# Designing a minibinder against a GCN5-related N-acetyltransferase

The binder covers a patch of the Sulfobacillus acidophilus GCN5-related N-acetyltransferase where a helix bearing small side chains lies beside aromatic strand residues and a charged helix and loop. The starting design, an 88-residue minibinder, lays a sheet across this surface.

Target sequence: MVIREALASDRNALQSLYEELVSRNVLVTSTQIERFLKDDDNFLFVCDDSGLVLGTAQLGICMDAMFNNQPFAVVENVIVDSRHRRKGVGMRLLHHIETVCRARHCTKIMLVSGAERHGGHALFKRAGYVSDAMVGFKKYLGQSKGKGK

Starting binder: MSEVKKLKAPLTVETEKGTYTLKEAYELENDKGERVYVLFFKLRPKGASDEDARKVVFLITSDDGIAEVLKMVAEELKAGKLIELLSQ

Co-folded model of the target and the binder:
Amino acid sequence: MVIREALASDRNALQSLYEELVSRNVLVTSTQIERFLKDDDNFLFVCDDSGLVLGTAQLGICMDAMFNNQPFAVVENVIVDSRHRRKGVGMRLLHHIETVCRARHCTKIMLVSGAERHGGHALFKRAGYVSDAMVGFKKYLGQSKGKGK
Amino acid sequence: MSEVKKLKAPLTVETEKGTYTLKEAYELENDKGERVYVLFFKLRPKGASDEDARKVVFLITSDDGIAEVLKMVAEELKAGKLIELLSQ
Repeated sequence: MVIREALASDRNALQSLYEELVSRNVLVTSTQIERFLKDDDNFLFVCDDSGLVLGTAQLGICMDAMFNNQPFAVVENVIVDSRHRRKGVGMRLLHHIETVCRARHCTKIMLVSGAERHGGHALFKRAGYVSDAMVGFKKYLGQSKGKGK
Repeated sequence: MSEVKKLKAPLTVETEKGTYTLKEAYELENDKGERVYVLFFKLRPKGASDEDARKVVFLITSDDGIAEVLKMVAEELKAGKLIELLSQ
């Protein structure tokens, strides 16, 4: 069981995992996966067990104007295949991310999890994330209407 | 003979997948007190241009089958404690 960056060949596995995470409108493309691979500050990690992708997590490293050469990090889109839970996949992903962030001199890692995702909350707490130190705000940006034909 | 290509800096390795170039290497200690080596490579696939190069990050927490590569990385980057780990 290894953590590595996603490759274009992981498209189908990532599509399936993200469809478990959100109910609709998932479209994973090989082009977008390649963009992650070419970007120095955005990582798409997978947990690979003998060719089977068991989970994924996304890491973004952001410049911080307040702390010279010390960025902050955001974690998004953490999902473990429901058929392979309780095998340490989530913790492996989070430990890998934390180690990369420490190497990049990040001062903190931030994430937001839906209030109803109790399994994810337990994972993040075990990994040392605190849930009562701040309030998270999220705004979904609007839709545009299509033109009628 | 080793397939690893030694350069003063940067370290470059030619493989069947393409050309790996080591950009940065770090030695850290994780929460369990274990040494972790974090290696940031660029991989240029065979036949590809530099614009197609992509990042690859490796985390190494033990003395496994890559100890020889770690030793070369430490010498090229003067990465401190890497040689001590490889000598166990």

All structures and binding effects described here are computed predictions; none has been measured. Each round mutates the parent sequence, meaning the best design so far. Residues belong to the binder unless marked as the target's.

## The sheet and the target helix

Round 1 puts isoleucine in place of both Val36 and Leu59, and phenylalanine in place of Leu86. Predicted affinity increases greatly. Ile59 lies against target His96 and Thr99 as leucine did, Ile36 has less contact with target Thr99 than valine had, and position 86 makes no steady contact before or after. Isoleucine generally suits strands better than leucine, but no single mutation can be credited here. All three are carried forward.

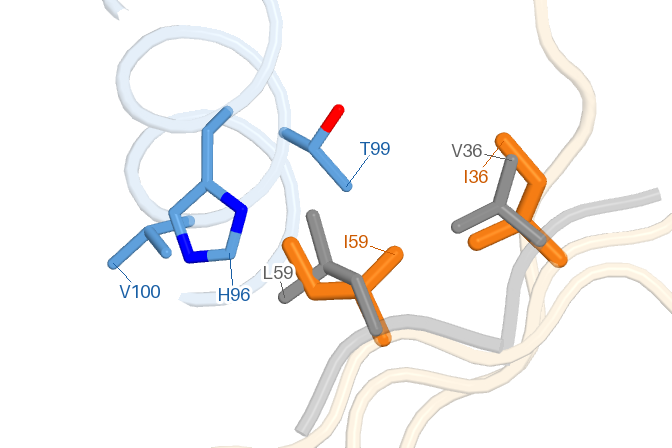
Isoleucine in place of Leu59 and Val36 near target His96, Thr99 and Val100, with old side chains gray, new ones orange and target residues blue. Only one of the repeated predictions is pictured each time, with dashes for its possible hydrogen bonds; only those that persist from model to model count as bonds in the text.

Round 2 tries valine in place of Leu28 and tryptophan in place of Phe86. Predicted binding is weaker. Leu28 reaches target Arg102 and Ala103, while the shorter valine keeps only the arginine, which Ser2 now also meets. Neither residue at 86 steadily touches the target. Lost reach may contribute, and the parent sequence stands.

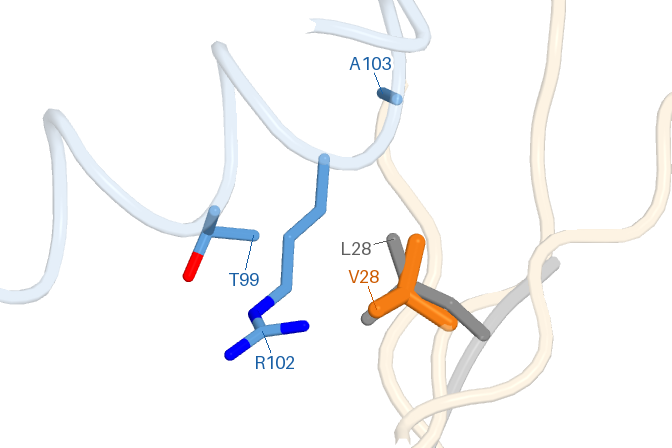
Valine in place of Leu28, with target Thr99, Arg102 and Ala103.

Round 3 combines asparagine in place of Val38, aspartate in place of Ala53 and phenylalanine in place of Gln88. The set is predicted to be severely damaging and is dropped. In the parent sequence, Val38 covers target Ala103, Ala53 grazes target Lys38, and Gln88 has no steady partner. The mutant cannot be placed reliably on the target. Burying a polar amide against alanine's methyl group is one possible cause.

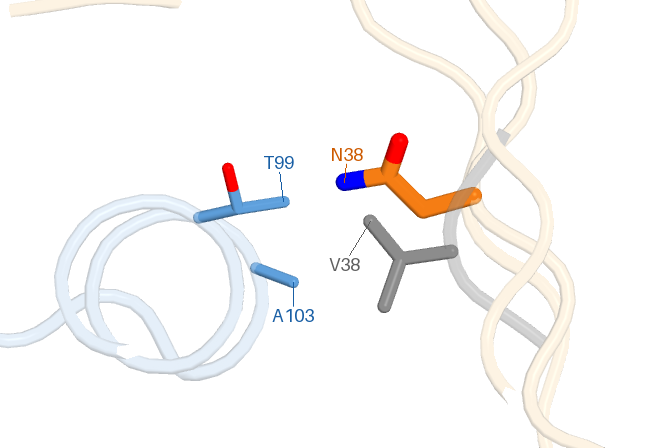
Asparagine in place of Val38, with target Thr99 and Ala103.

In round 4, with phenylalanine in place of Met1, predicted affinity is much lower. Methionine only brushes target Arg102, whereas the ring settles against it and Leu28 loses its contact there. The new contact may come at the expense of a more useful one. Met1 stays.

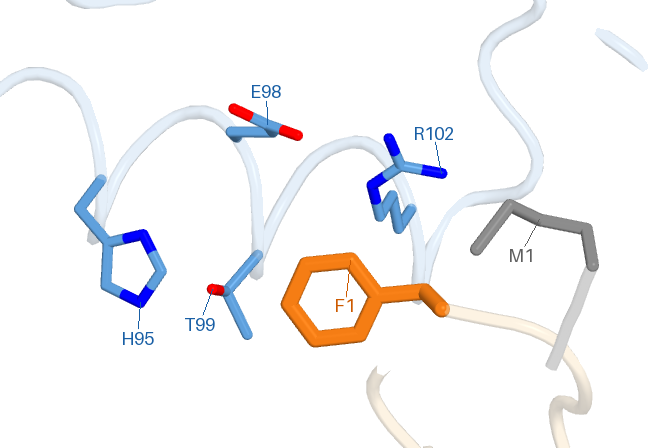
Phenylalanine in place of Met1, overlaid near target His95, Glu98, Thr99 and Arg102.

Round 5 puts isoleucine in place of both Tyr26 and Phe86, and predicted binding is reduced. Position 26 still meets target Ala103 and position 86 still lacks a steady partner, but Val57 loses its contact with target Phe45. This suggests a shift in how the sheet sits. Neither mutation is kept.

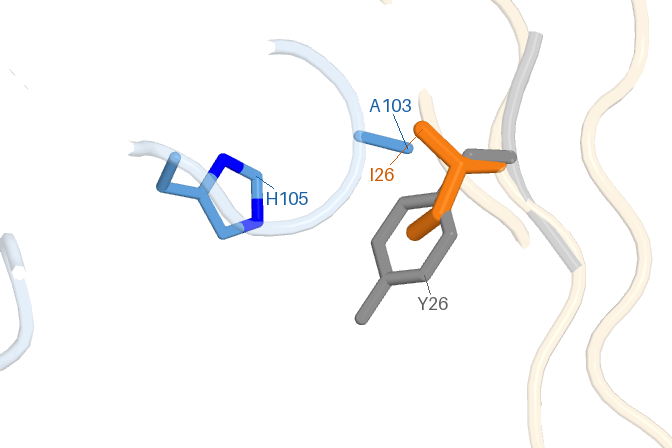
Isoleucine in place of Tyr26, with target Ala103 and His105.

## The binder's helices and the rim

Round 6 tests leucine in place of Phe86 alone. Predicted affinity decreases sharply, so phenylalanine stays. Neither side chain holds a steady target contact, yet Leu28 parts from target Arg102. This reversal suggests that Phe86 contributes to the gain in round 1, perhaps indirectly through the binder's own packing.

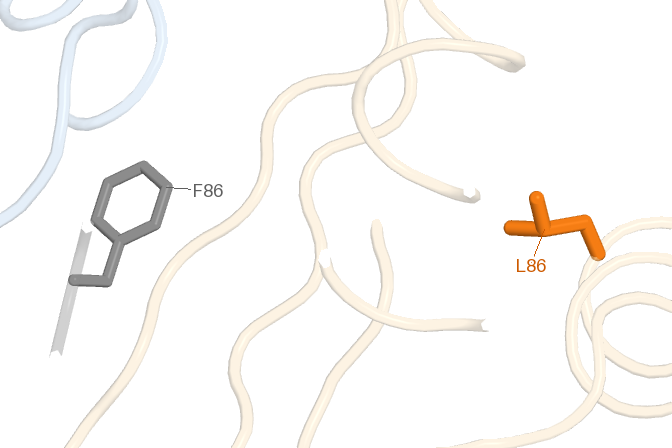
Leucine in place of Phe86, overlaid, with no target residue near enough to draw.

Tyrosine in place of Phe86, in round 7, is predicted to be tolerated, with no clear gain. Unlike phenylalanine in this model, tyrosine rests on target Val2. Ile83 joins it there, and Val57 reaches target Val100. Added contacts need not strengthen predicted binding, and the parent sequence is retained.

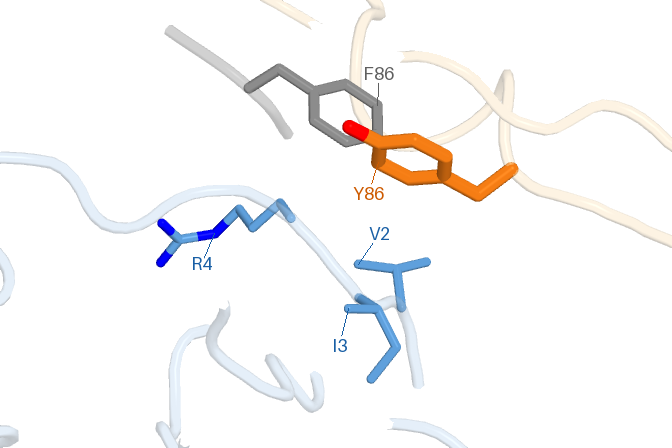
Tyrosine in place of Phe86, overlaid near target Val2, Ile3 and Arg4.

Round 8 pairs isoleucine in place of Met1 with valine in place of Phe86. Predicted binding is essentially unchanged, and neither is adopted. Position 1 gives up its faint contact with target Arg102, while Val86 just reaches target Val2. A ring at 86 thus seems dispensable in this pairing, though the contacts do not explain why valine and leucine differ.

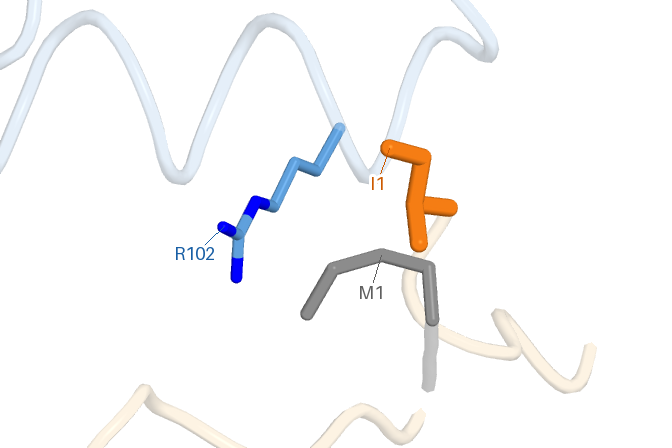
Isoleucine in place of Met1, with target Arg102.

Round 9 brings serine in place of Pro10 and lysine in place of Glu76. The pair is predicted to be advantageous and joins the parent sequence. Neither the loop position 10 nor the helix position 76 steadily touches the target, before or after. Altered flexibility or overall charge could matter, but the contacts offer no explanation.

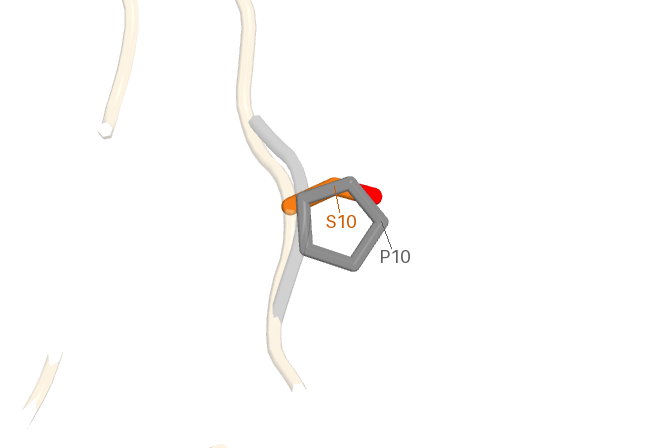
Serine in place of Pro10, with no target residue near enough to draw.

## The charged loop and the middle of the sheet

Round 10 introduces tyrosine in place of Leu28, arginine in place of Lys55 and leucine in place of Phe86. Predicted binding is far weaker, and all three are discarded. Arginine preserves lysine's salt bridge to target Glu5 and its hydrogen bonds to the backbone of target Phe36, Leu37, Asp39 and Asn42, but of the residues lysine lies against, it keeps only target Phe43.

Tyr28 adds contact with target Thr99, and Phe40 with target Phe43, while the Glu29 backbone loses a hydrogen bond to target Arg102. Phe86 rests on target Val2 and Arg4 in the current parent sequence, whereas leucine meets target His96 instead. Given round 6, Leu86 could account for much of the loss.

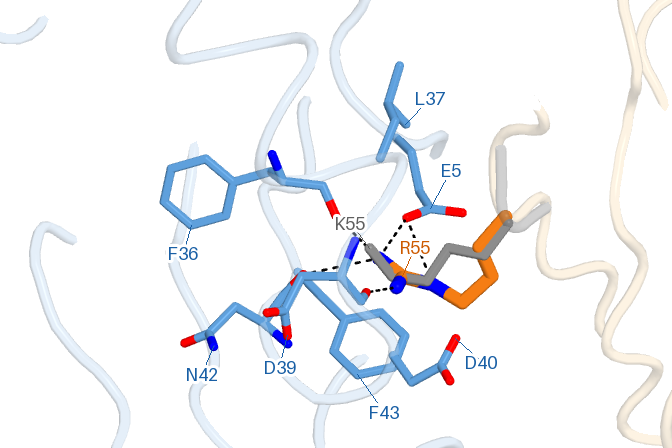
Arginine in place of Lys55, with target Glu5, Phe36, Leu37, Asp39, Asp40, Asn42 and Phe43.

With alanine in place of Leu28 and leucine in place of Phe40, round 11 gives a much lower predicted affinity. Phe40 spans target Val100, Ala103 and Arg104, but leucine only skims the last of these. Target Arg102 loses both its contact with position 28 and its hydrogen bond with Glu29. The smaller side chains probably leave the helix poorly covered, and neither is kept.

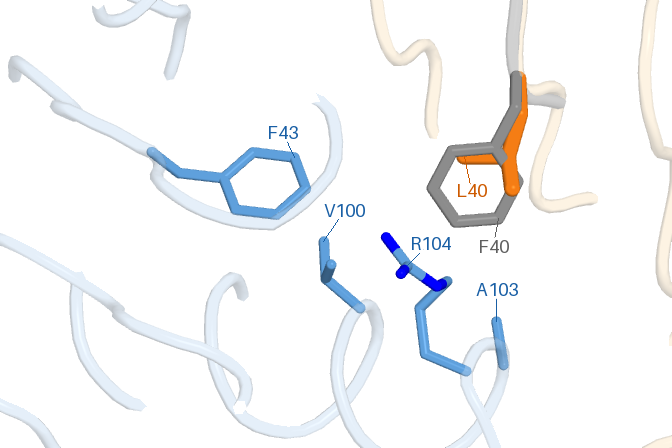
Leucine in place of Phe40, with target Phe43, Val100, Ala103 and Arg104.

Round 12 has alanine in place of Val57 and phenylalanine in place of Ile83. Predicted affinity is about the same. Position 57 gives up target Phe45 and only grazes target Glu5, while position 83 trades light contacts with target Val2 and Asp48 for a fuller one with target Arg4. Loss and gain may cancel. The parent sequence stands.

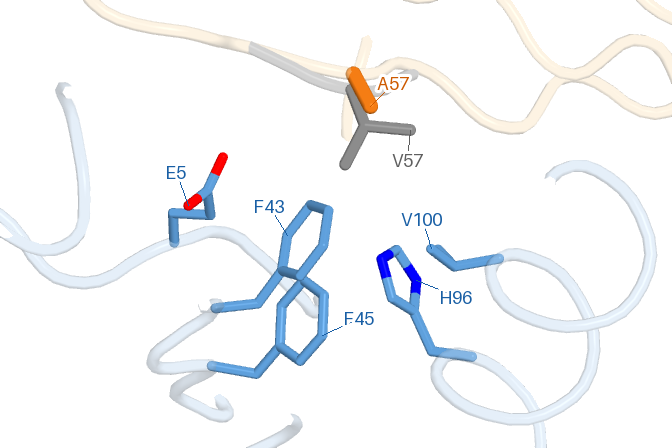
Alanine in place of Val57, with target Glu5, Phe43, Phe45, His96 and Val100.

## Strands facing target Thr99 and Ala103

Round 13 puts valine in place of Ile36, and predicted binding is improved. Both side chains touch target Thr99 only lightly, so the contacts leave the gain unexplained. The result suggests that round 1 advanced despite Ile36. The original valine returns to the parent sequence.

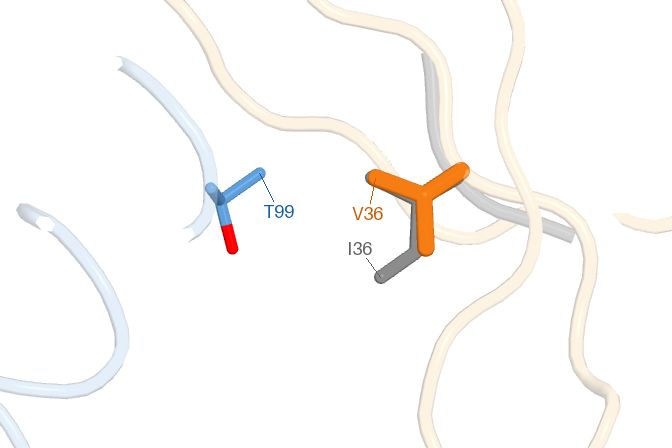
Valine in place of Ile36, with target Thr99.

Round 14 tries leucine in place of Tyr26 and methionine in place of Ser87. Predicted affinity decreases. Leucine keeps tyrosine's contact with target Ala103, while methionine loses serine's slight contact with target Val2. Either mutation could be responsible, and both are dropped.

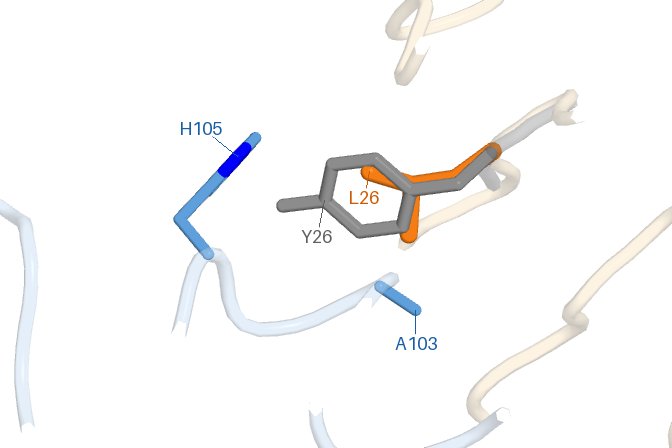
Leucine in place of Tyr26, with target Ala103 and His105.

Lysine in place of Glu29 and leucine in place of Phe86, in round 15, are together predicted to be damaging. The hydrogen bond from position 29 to target Arg102 survives, as a backbone interaction can. However, Leu86 lacks the ring's contacts with target Val2 and Arg4, and Ser2 loses a hydrogen bond to target Arg102. Leucine is again a plausible cause, and the parent sequence is retained.

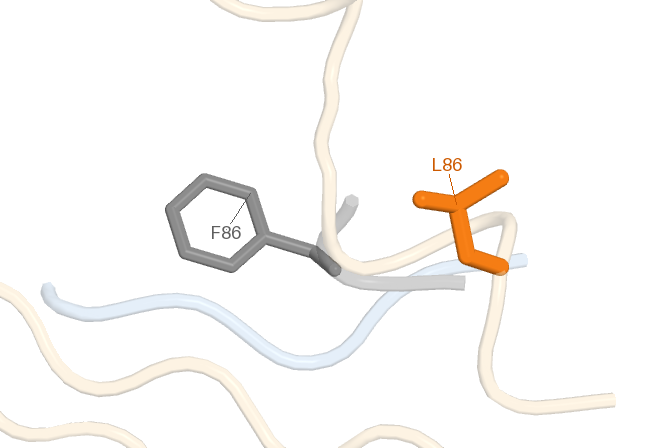
Leucine in place of Phe86, overlaid, with no target residue within drawing distance.

Round 16 combines leucine in place of Ala53, methionine in place of Arg54 and valine in place of Ile59. The set is predicted to be tolerated, without benefit, and is not adopted. Methionine stays against target Leu37 and loses arginine's salt bridge to target Glu34, but it also removes a positive charge near target Lys38, which may compensate. Leu53 brushes target Leu37 as well as Lys38, and Val59 keeps target His96 and Thr99. Elsewhere, Leu28 gains target Thr99, while Val57 gains target Phe43 and a backbone hydrogen bond to target Glu5.

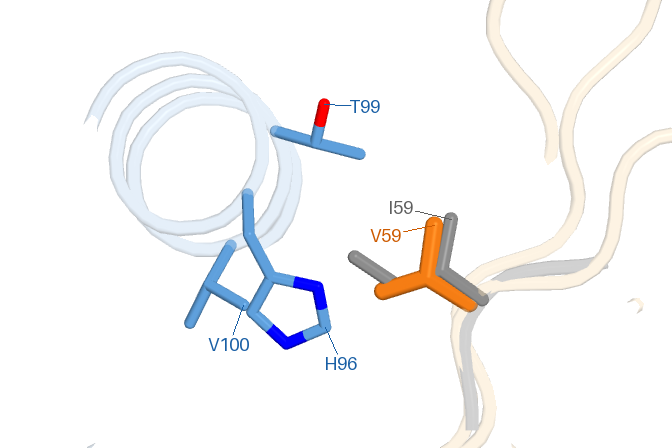
Valine in place of Ile59, with target His96, Thr99 and Val100.

Round 17 tests isoleucine in place of Tyr26 alone. Predicted binding is weaker, so tyrosine stays. Both residues meet target Ala103, and Leu28 gains target Thr99 and Ala103, but Phe40 loses target Val100 and Phe86 leaves target Val2 and Arg4. Tyrosine may help seat the whole sheet, which would also fit rounds 5 and 14.

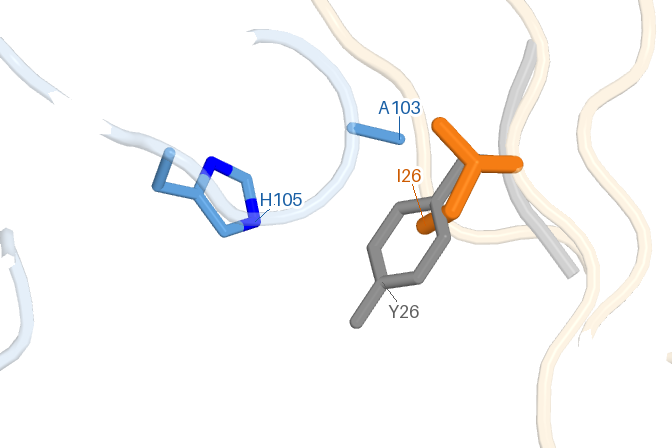
Isoleucine in place of Tyr26, beside target Ala103 and His105.

## The whole interface

The best design comes from round 13, with far higher predicted affinity than the start. It carries serine in place of Pro10, isoleucine in place of Leu59, lysine in place of Glu76 and phenylalanine in place of Leu86.

Final binder: MSEVKKLKASLTVETEKGTYTLKEAYELENDKGERVYVLFFKLRPKGASDEDARKVVFIITSDDGIAEVLKMVAEKLKAGKLIELFSQ

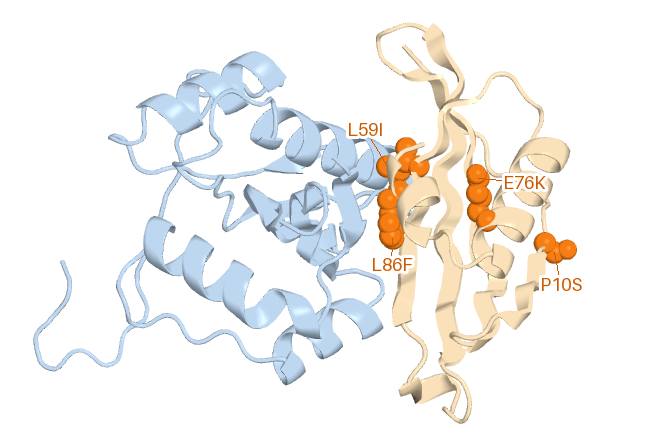
The final complex, with the target pale blue, the binder pale orange and the changed side chains as orange spheres.

The predictions favor a hydrophobic sheet face over the target helix: tyrosine at 26 and valine at 38 against target Ala103, phenylalanine at 40 spanning target Val100 to Arg104, and leucine at 28 along target Arg102. Valine is preferred to isoleucine at 36, and branched aliphatic residues suit 59. At the charged loop, Lys55 supplies a salt bridge and hydrogen bonds to the target backbone, supported by Lys42 and Asp52 pairing with target Asp40 and Lys38. Positions 54 and 57 appear more forgiving, and phenylalanine or tyrosine suits 86, beside target Val2.

The predictions most directly disfavor leucine at 86, isoleucine at 26 and phenylalanine at 1. They also caution against a polar residue at 38 and smaller side chains at 28 and 40, although that evidence comes only from combined mutations.